The site on this target, a YCII-related domain-containing protein from Micrococcales, posed a problem of mixed chemistry. Its largely helical surface combined alanines, which offer only a methyl group to a partner, with acidic and basic residues that are costly to strip of water. A binder had to accommodate both.

Target sequence: MHAVLEYTYADDYLETRGKYRSDHLKAGWEAVERGELLLGGAVGDGPFTGLLIFTGENALEAAKAFAAADPYVTGGVVNSWTARPWTTVLGEEAAAPVRP

Starting minibinder, 67 residues: SQFTPEERERVFDLLMSYLAEAGERGDMRQAGRLFRAAMNAARSEQRKEEARSLMARVEEEARERSR

Structure prediction before any mutation:
């Protein structure tokens, strides 16, 4: 299964994240090591949003648990977040691949 | 607000697992964040007591490492 975690950042995200960024990245790499997080990063070239792609049997819950403990969220770098299931049918990492 | 009751239970269990892992690594800053997240996800006094007990053990083991 896959899930998409999306962050809407505060207007001053580039200025405020510095206080939390090391701990945020550490939490992210721990989620990668657990096999839960596939990719995470900032989307756009200003204004930015966050996008984190989760995998596994509990992908949606892992995405929500990540946001709940994320210093970007608890510290106010993130204004709001959503986590939604993602049905993947294309690519080597697709959970439900479909061929023509 | 972003969780159903069933999701909160599963999220709580995940956060508790992550808390135990952070404790085993001695990562007390992350353990503190995970403890607070687990307490916020807990829907019952029993779950809160479980989180407090786990955090107390994590803290005790950290003190033992510092000897």
């Amino acid at each position: 299964m896959h899930a998409v975690l999306e962050y809407t950042y505060a207007d001053d995200y580039l200025e405020t994240r510095g206080k939390y960024r090391s701990d945020h990245l550490k939490a992210g790499w721990e989620a990668v090591e657990r096999g839960e997080l596939l990719l995470g990063g900032a989307v756009g070239d200003g204004p930015f949003t966050g996008l984190l792609i989760f995998t596994g049997e509990n992908a949606l819950e892992a995405a929500k648990a990540f946001a709940a403990a994320d210093p970007y969220v608890t510290g106010g770098v993130v204004n709001s977040w959503t986590a939604r299931p993602w049905t993947t049918v294309l690519g080597e990492e697709a959970a439900a691949p479909v061929r023509p | 607000s972003q969780f159903t009751p069933e999701e909160r239970e599963r999220v709580f269990d995940l956060l508790m697992s992550y808390l135990a892992e952070a404790g085993e690594r001695g990562d007390m800053r992350q353990a503190g964040r995970l403890f607070r997240a687990a307490m916020n996800a807990a829907r019952s006094e029993q779950r809160k007591e479980e989180a407090r007990s786990l955090m107390a053990r994590v803290e005790e083991e950290a003190r033992e490492r510092s000897r």

All structures and binding outcomes described here were computed predictions, not measurements.

At the start, the binder's N-terminal loop lay against target Lys64 and Trp81. Its first helix crossed target Glu61 and Ala65 and continued to target Glu30, Arg34 and Glu36, while its second met target Asp23, Ala68, Ala69 and Pro71. Each step applied one or more swaps to the template, the best design so far. Target residues are identified as such; all others belong to the binder.

## Step 1: Position 3

Phe3→Tyr increased predicted affinity. Phenylalanine had rested against target Lys64 and Trp81, whereas tyrosine kept only the lysine contact. Elsewhere, Gln30 gained a hydrogen bond to the backbone of target Ala69. A hydroxyl may suit a partly exposed ring, although the local contacts did not explain the gain. This variant became the template.

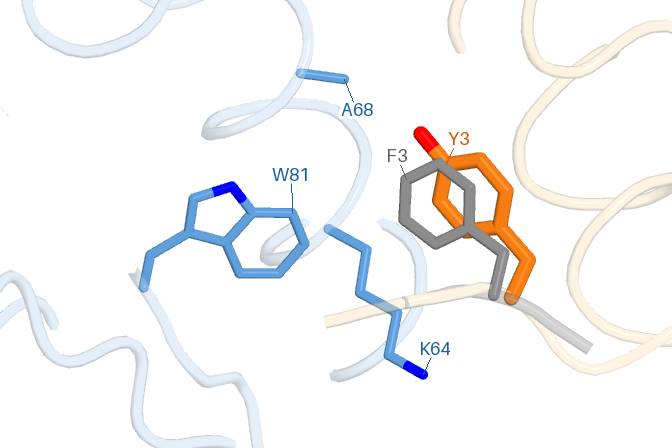
Phe3→Tyr near target Lys64, Ala68 and Trp81, with the old side chain gray, the new one orange and target residues blue. In every panel, a dashed line is a polar contact in that particular model; the description keeps to bonds found in a majority of the models.

## Step 2: Position 11

With Val11→Glu, predicted binding was greatly reduced. Valine had sat against target Glu61 and Ala65, but the variant could not be placed reliably. A carboxylate probably fitted poorly between a methyl group and another acid.

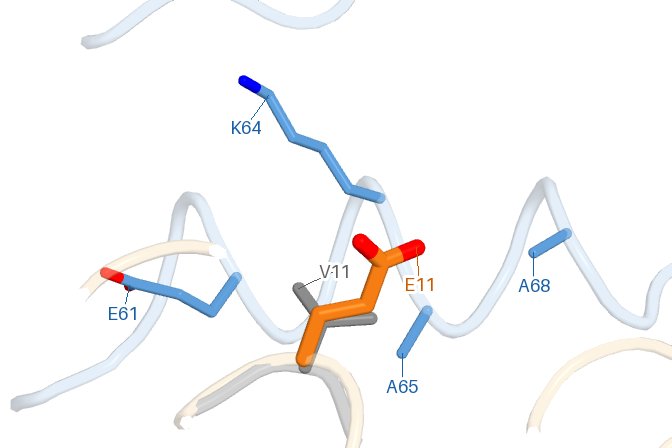
Val11→Glu overlaid on the template's pose, with target Glu61, Lys64, Ala65 and Ala68.

## Step 3: Positions 11 and 18

Val11→Gln + Tyr18→Asp was expected to give a far weaker binder. The swaps removed the nonpolar valine and a tyrosine that had contacted target Arg34 and hydrogen-bonded to target Glu36. No dependable binding geometry emerged, and either loss could have been responsible.

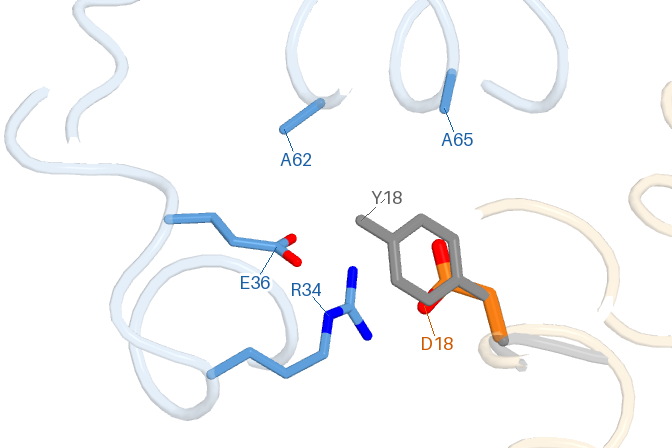
Tyr18→Asp overlaid on the template's pose, near target Arg34 and Glu36.

## Step 4: Positions 1 and 15

Predicted affinity decreased sharply with Ser1→Trp + Leu15→Met. Serine had grazed target Trp81, while tryptophan found no lasting partner. Methionine touched target Ala65 as leucine had. These modest differences did not account for so large a loss.

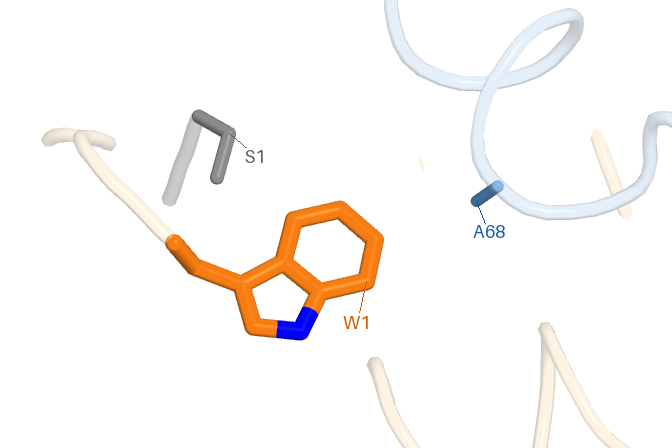
Ser1→Trp with target Ala68, the template overlaid on the variant's pose.

## Step 5: Position 7

Glu7→Asp reduced predicted binding. Both acids formed a salt bridge with target Lys64, but the shorter aspartate held its charge near target Glu61, where repulsion was plausible. Gln30 also lost its hydrogen bond to target Ala69.

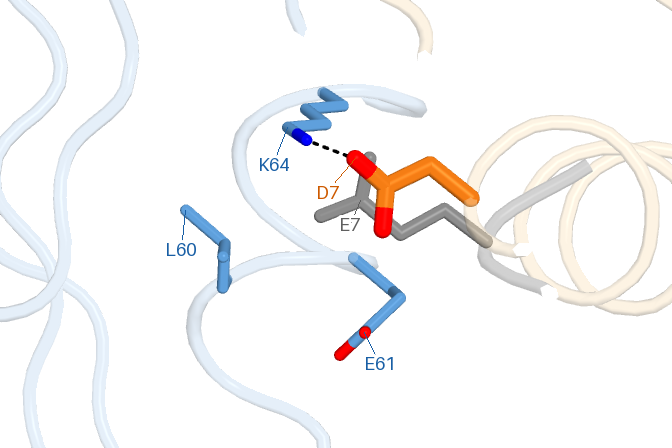
Glu7→Asp beside target Leu60, Glu61 and Lys64.

## Step 6: Position 30

Gln30→Leu was expected to reduce affinity substantially. Glutamine had hydrogen-bonded to the backbone of target Ala69, whereas leucine, whose side chain cannot form such a bond, merely brushed target Glu30. The position appeared to need a polar tip.

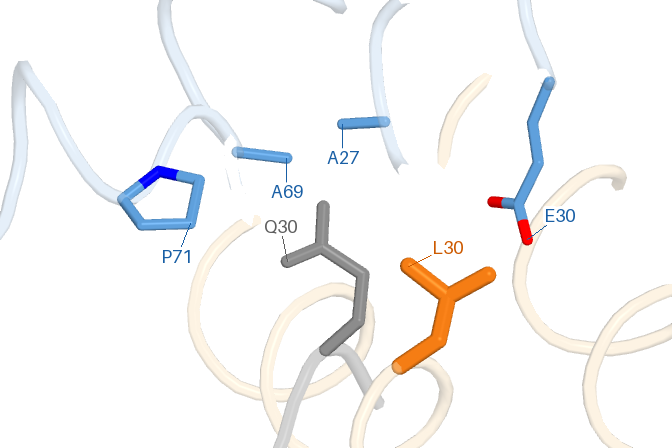
Gln30→Leu among target Ala27, Glu30, Ala69 and Pro71.

## Step 7: Position 1

Ser1→Trp alone decreased predicted affinity. Tryptophan again had no stable partner, and Gln30 and Leu34 lost their contacts with target Ala69. The decrease was smaller than in step 4, suggesting that Leu15→Met had added to the damage there.

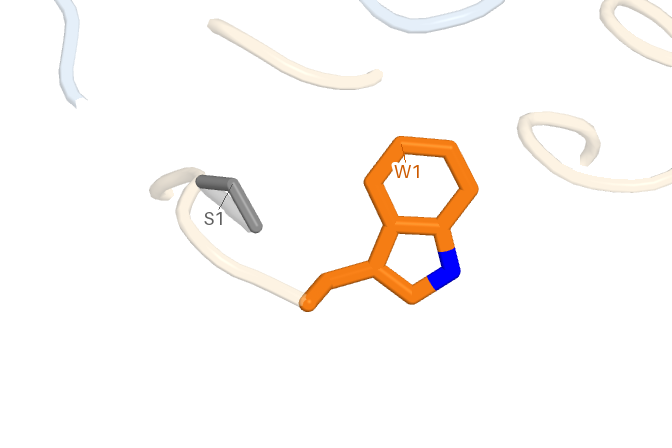
Ser1→Trp, the template overlaid on the variant's pose, with no target residue near enough to draw.

## Step 8: Positions 30 and 33

A much weaker binder was expected from Gln30→Phe + Arg33→His. Phenylalanine traded the hydrogen bond to target Ala69 for contact with target Ala27. Histidine stayed against target Pro71 but lacked arginine's salt bridge to target Asp23. Both swaps thus removed a polar interaction, and their costs could not be separated.

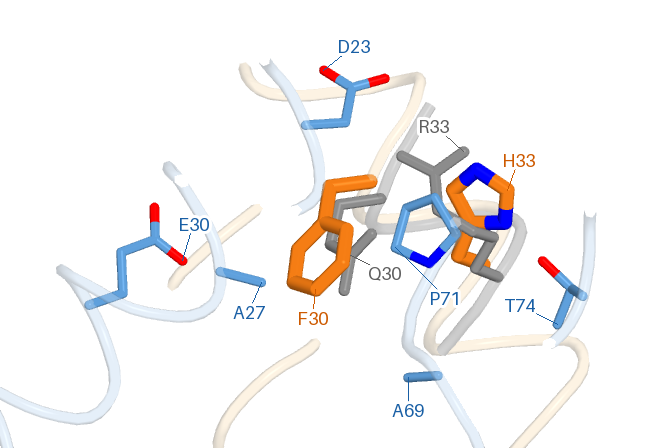
Gln30→Phe + Arg33→His near target Asp23, Ala27, Ala69 and Pro71.

## Step 9: Position 18

Tyr18→Arg left predicted binding essentially unchanged. A salt bridge replaced the hydrogen bond to target Glu36, but contact with target Arg34 now brought two positive charges together. Attraction and repulsion may have cancelled, and the template kept Tyr18.

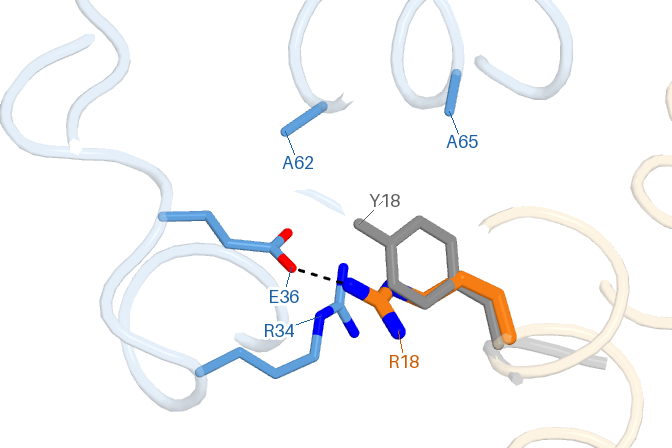
Tyr18→Arg beside target Arg34 and Glu36.

## Step 10: Position 14

Leu14→Tyr caused a large decrease in predicted affinity. Leucine had covered target Glu61, Ala62 and Ala65. Tyrosine kept the glutamate contact and hydrogen-bonded to target Asn58, but left both alanines, while Gln30 and Leu34 parted from target Ala69. The new bond apparently could not repay the disturbed fit.

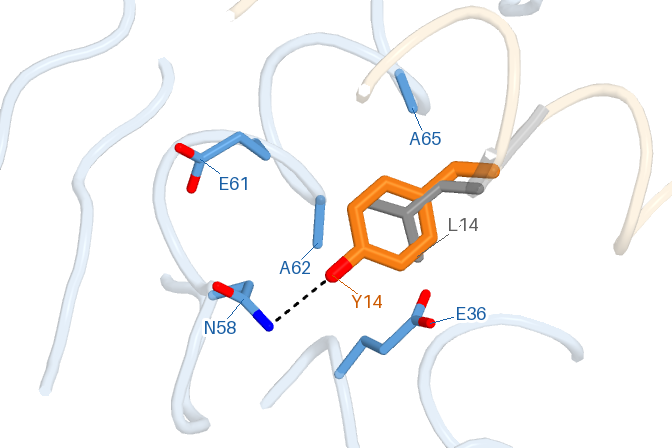
Leu14→Tyr with target Asn58, Glu61, Ala62 and Ala65.

## Step 11: Position 3

Predicted binding was strongly reduced by Tyr3→Leu. Leucine still reached target Lys64, but Leu14 lost target Ala62, and Gln30 and Leu34 lost target Ala69. Since phenylalanine and tyrosine both fared better, an aromatic ring here may have helped seat the whole binder.

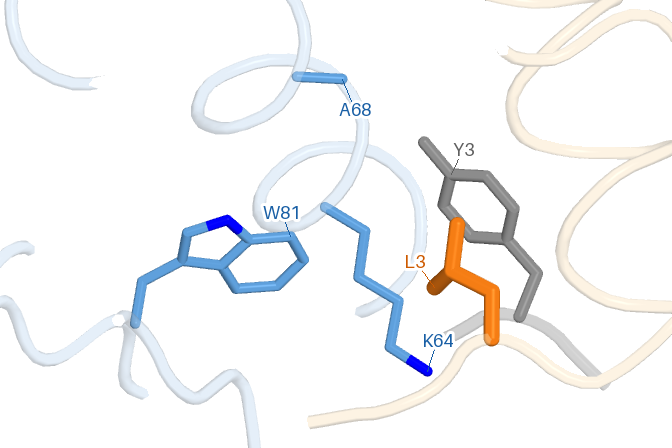
Tyr3→Leu near target Lys64, Ala68 and Trp81.

## Step 12: Position 11

Val11→Ile was expected to reduce affinity. Isoleucine retained target Glu61 and Ala65 and also reached target Lys64, so lost contacts were not the cause. Its extra carbon may have crowded a close fit, a milder disturbance than the charge introduced in step 2.

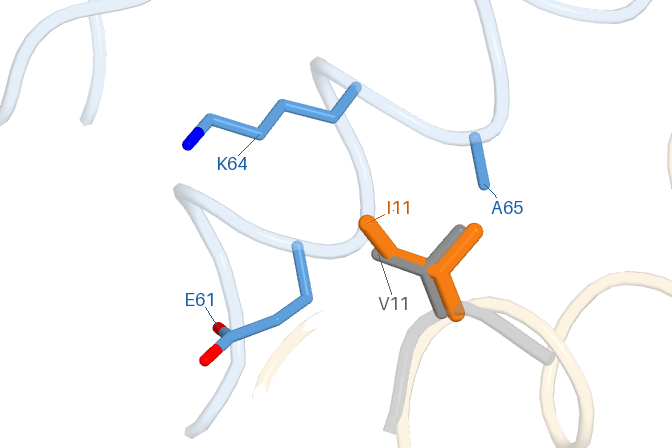
Val11→Ile against target Glu61, Lys64 and Ala65.

## Step 13: Position 41

Predicted binding was improved by Ala41→Leu. Alanine had made no persistent contact, and leucine only just reached target Ala68. Elsewhere, Val11 gained contact with target Lys64 and Arg33 settled against target Asp23, while the losses included Glu21's salt bridge to target Arg34. Leucine may have extended the nonpolar edge or adjusted the helices, but the contacts gave no clear answer. The template now carried Tyr3 and Leu41.

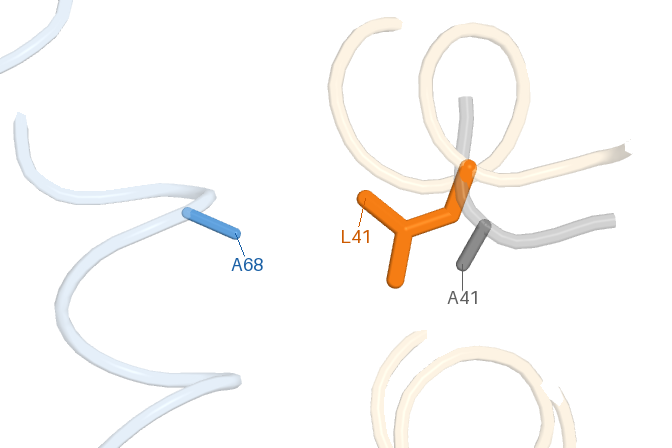
Ala41→Leu near target Ala68.

## Step 14: Positions 21 and 37

Glu21→Arg + Ala37→Val decreased predicted affinity. Arginine lay against the similarly charged target Arg34, which glutamate had only skimmed. Valine kept alanine's contacts with target Ala68 and Ala69, but is bulkier and less suited to a helix. Either swap could have carried the penalty.

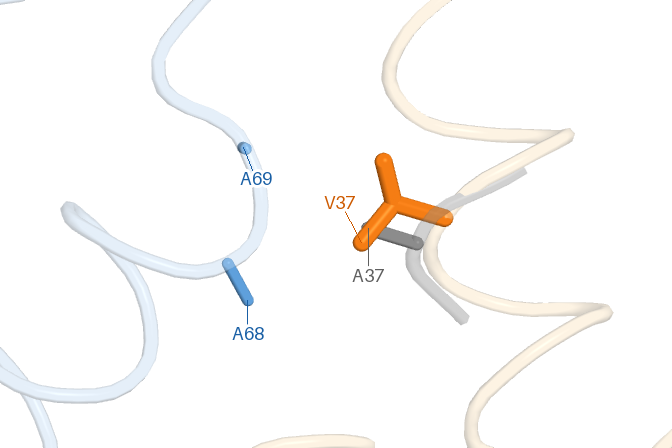
Ala37→Val facing target Ala68 and Ala69.

## Step 15: Position 37

Ala37→Tyr was expected to make the binder far weaker. Alanine had fitted against target Ala68 and Ala69, and with tyrosine the arrangement of the complex became uncertain. Helices that meet through methyl groups probably leave no room for a ring.

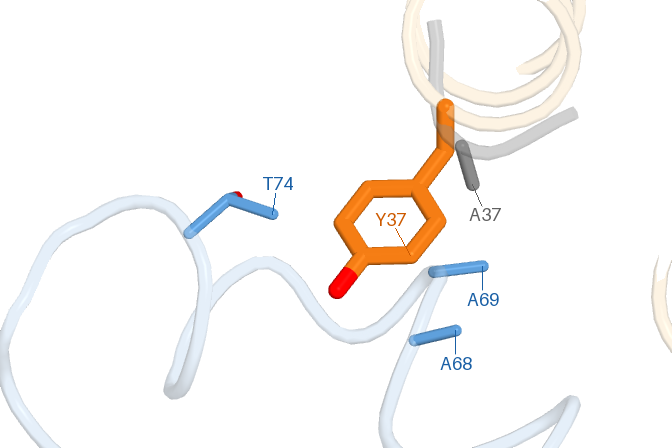
Ala37→Tyr with target Ala68, Ala69 and Thr74.

## Step 16: Position 33

After Arg33→Gln, predicted affinity was about the same. Glutamine preserved the contact with target Pro71 and replaced the salt bridge to target Asp23 with a hydrogen bond. A neutral polar partner therefore seemed sufficient, although the template retained Arg33.

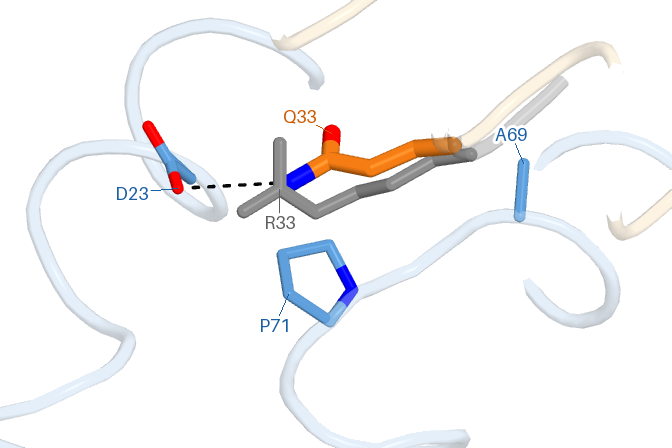
Arg33→Gln near target Asp23, Ala69 and Pro71.

## Step 17: Positions 14 and 29

Leu14→Phe + Arg29→Glu reduced predicted binding. Like tyrosine before it, phenylalanine left target Ala65 for target Asn58. Glutamate turned a salt bridge with target Asp23 into an encounter between acids. Both changes looked unfavorable, but neither was tested alone.

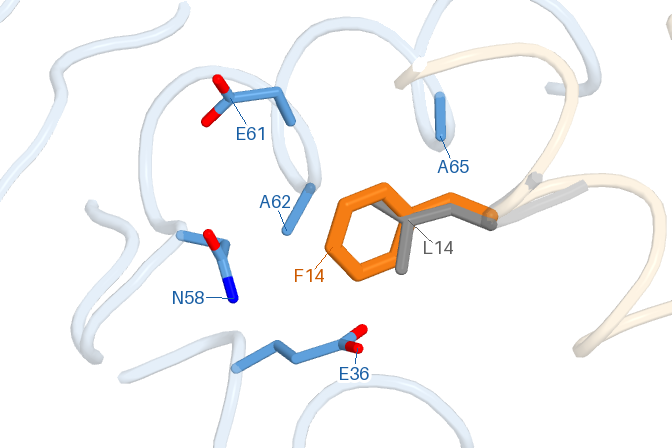
Leu14→Phe with target Asn58, Glu61 and Ala65.

## Step 18: Positions 30 and 33

Gln30→Arg + Arg33→Gln was expected to enhance affinity. In this template, Gln30 had made only glancing contact with target Ala27 and Glu30. Arginine lay against that alanine, formed a salt bridge with that glutamate and hydrogen-bonded to the backbone of target Ala69. Gln33 held target Asp23 through a hydrogen bond but lost target Pro71. Because Arg33→Gln alone had been neutral, the gain most likely came from the long, positively charged Arg30. Both swaps entered the template.

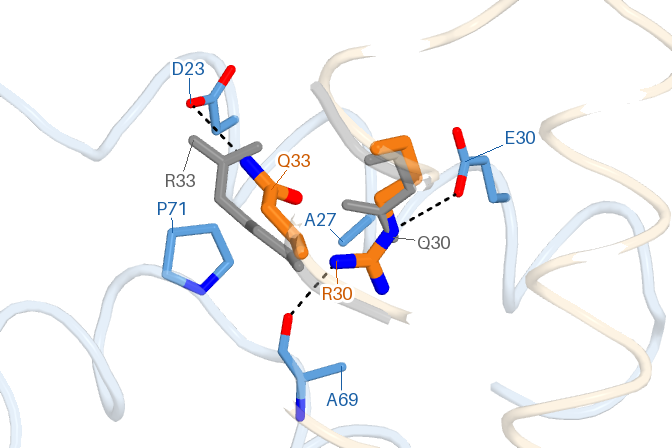
Gln30→Arg + Arg33→Gln among target Asp23, Ala27, Glu30, Ala69 and Pro71.

## Step 19: Position 14

With Leu14→Pro, predicted affinity decreased. Proline kept target Ala65 but lost target Glu61, as did Val11. Tyr3 gained hydrogen bonds to the backbone of target Lys64 and Ala68, while Gln2 lost its bonds to target Lys64 and Trp81. Lacking an amide hydrogen, proline may have distorted the first helix and shifted the preceding loop.

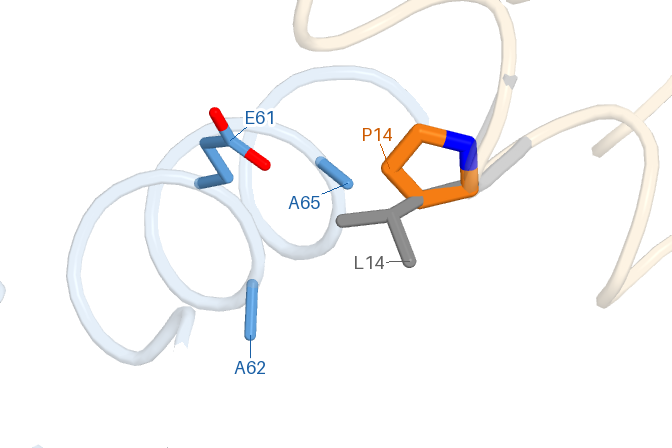
Leu14→Pro beside target Glu61, Ala62 and Ala65.

## The final design and the site's preferences

The best design was the template from step 18, carrying Phe3→Tyr + Gln30→Arg + Arg33→Gln + Ala41→Leu. Its interface was modelled with confidence, and it was expected to be a far stronger binder than the starting design.

Final sequence: SQYTPEERERVFDLLMSYLAEAGERGDMRRAGQLFRAAMNLARSEQRKEEARSLMARVEEEARERSR

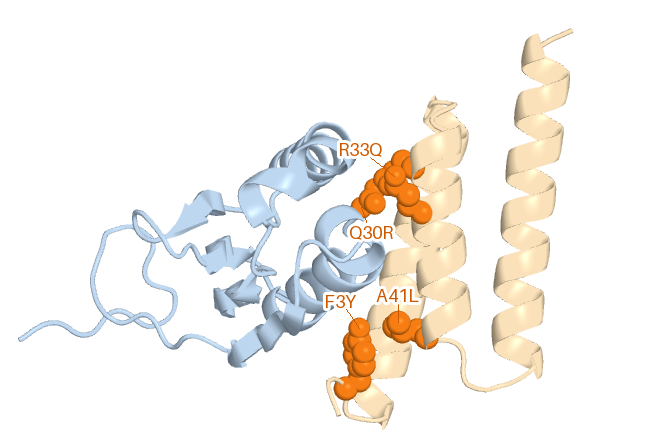
The final complex, with the target pale blue, the binder pale orange and side chains that differ from the start as orange spheres.

The predictions favored compact nonpolar side chains over the target's alanines: Val11, Leu14 and probably Leu15 around target Ala65, and Ala37 against target Ala69. Extra bulk helped at position 41, on the edge. Position 3 preferred an aromatic ring, with tyrosine touching both target Lys64 and Trp81 in the final complex.

Around this center, the predictions favored polar partners of suitable reach: Glu7 for target Lys64, and Arg30 for target Glu30 and the backbone of target Ala69. Tyrosine or arginine at position 18 served target Glu36, and arginine or glutamine at position 33 served target Asp23, alongside Arg29. The changes to avoid, on these predictions, were charge or added bulk at position 11, a ring or proline at 14, a large side chain at 37, a nonpolar one at 30, a shorter acid at 7 and tryptophan at the N-terminus.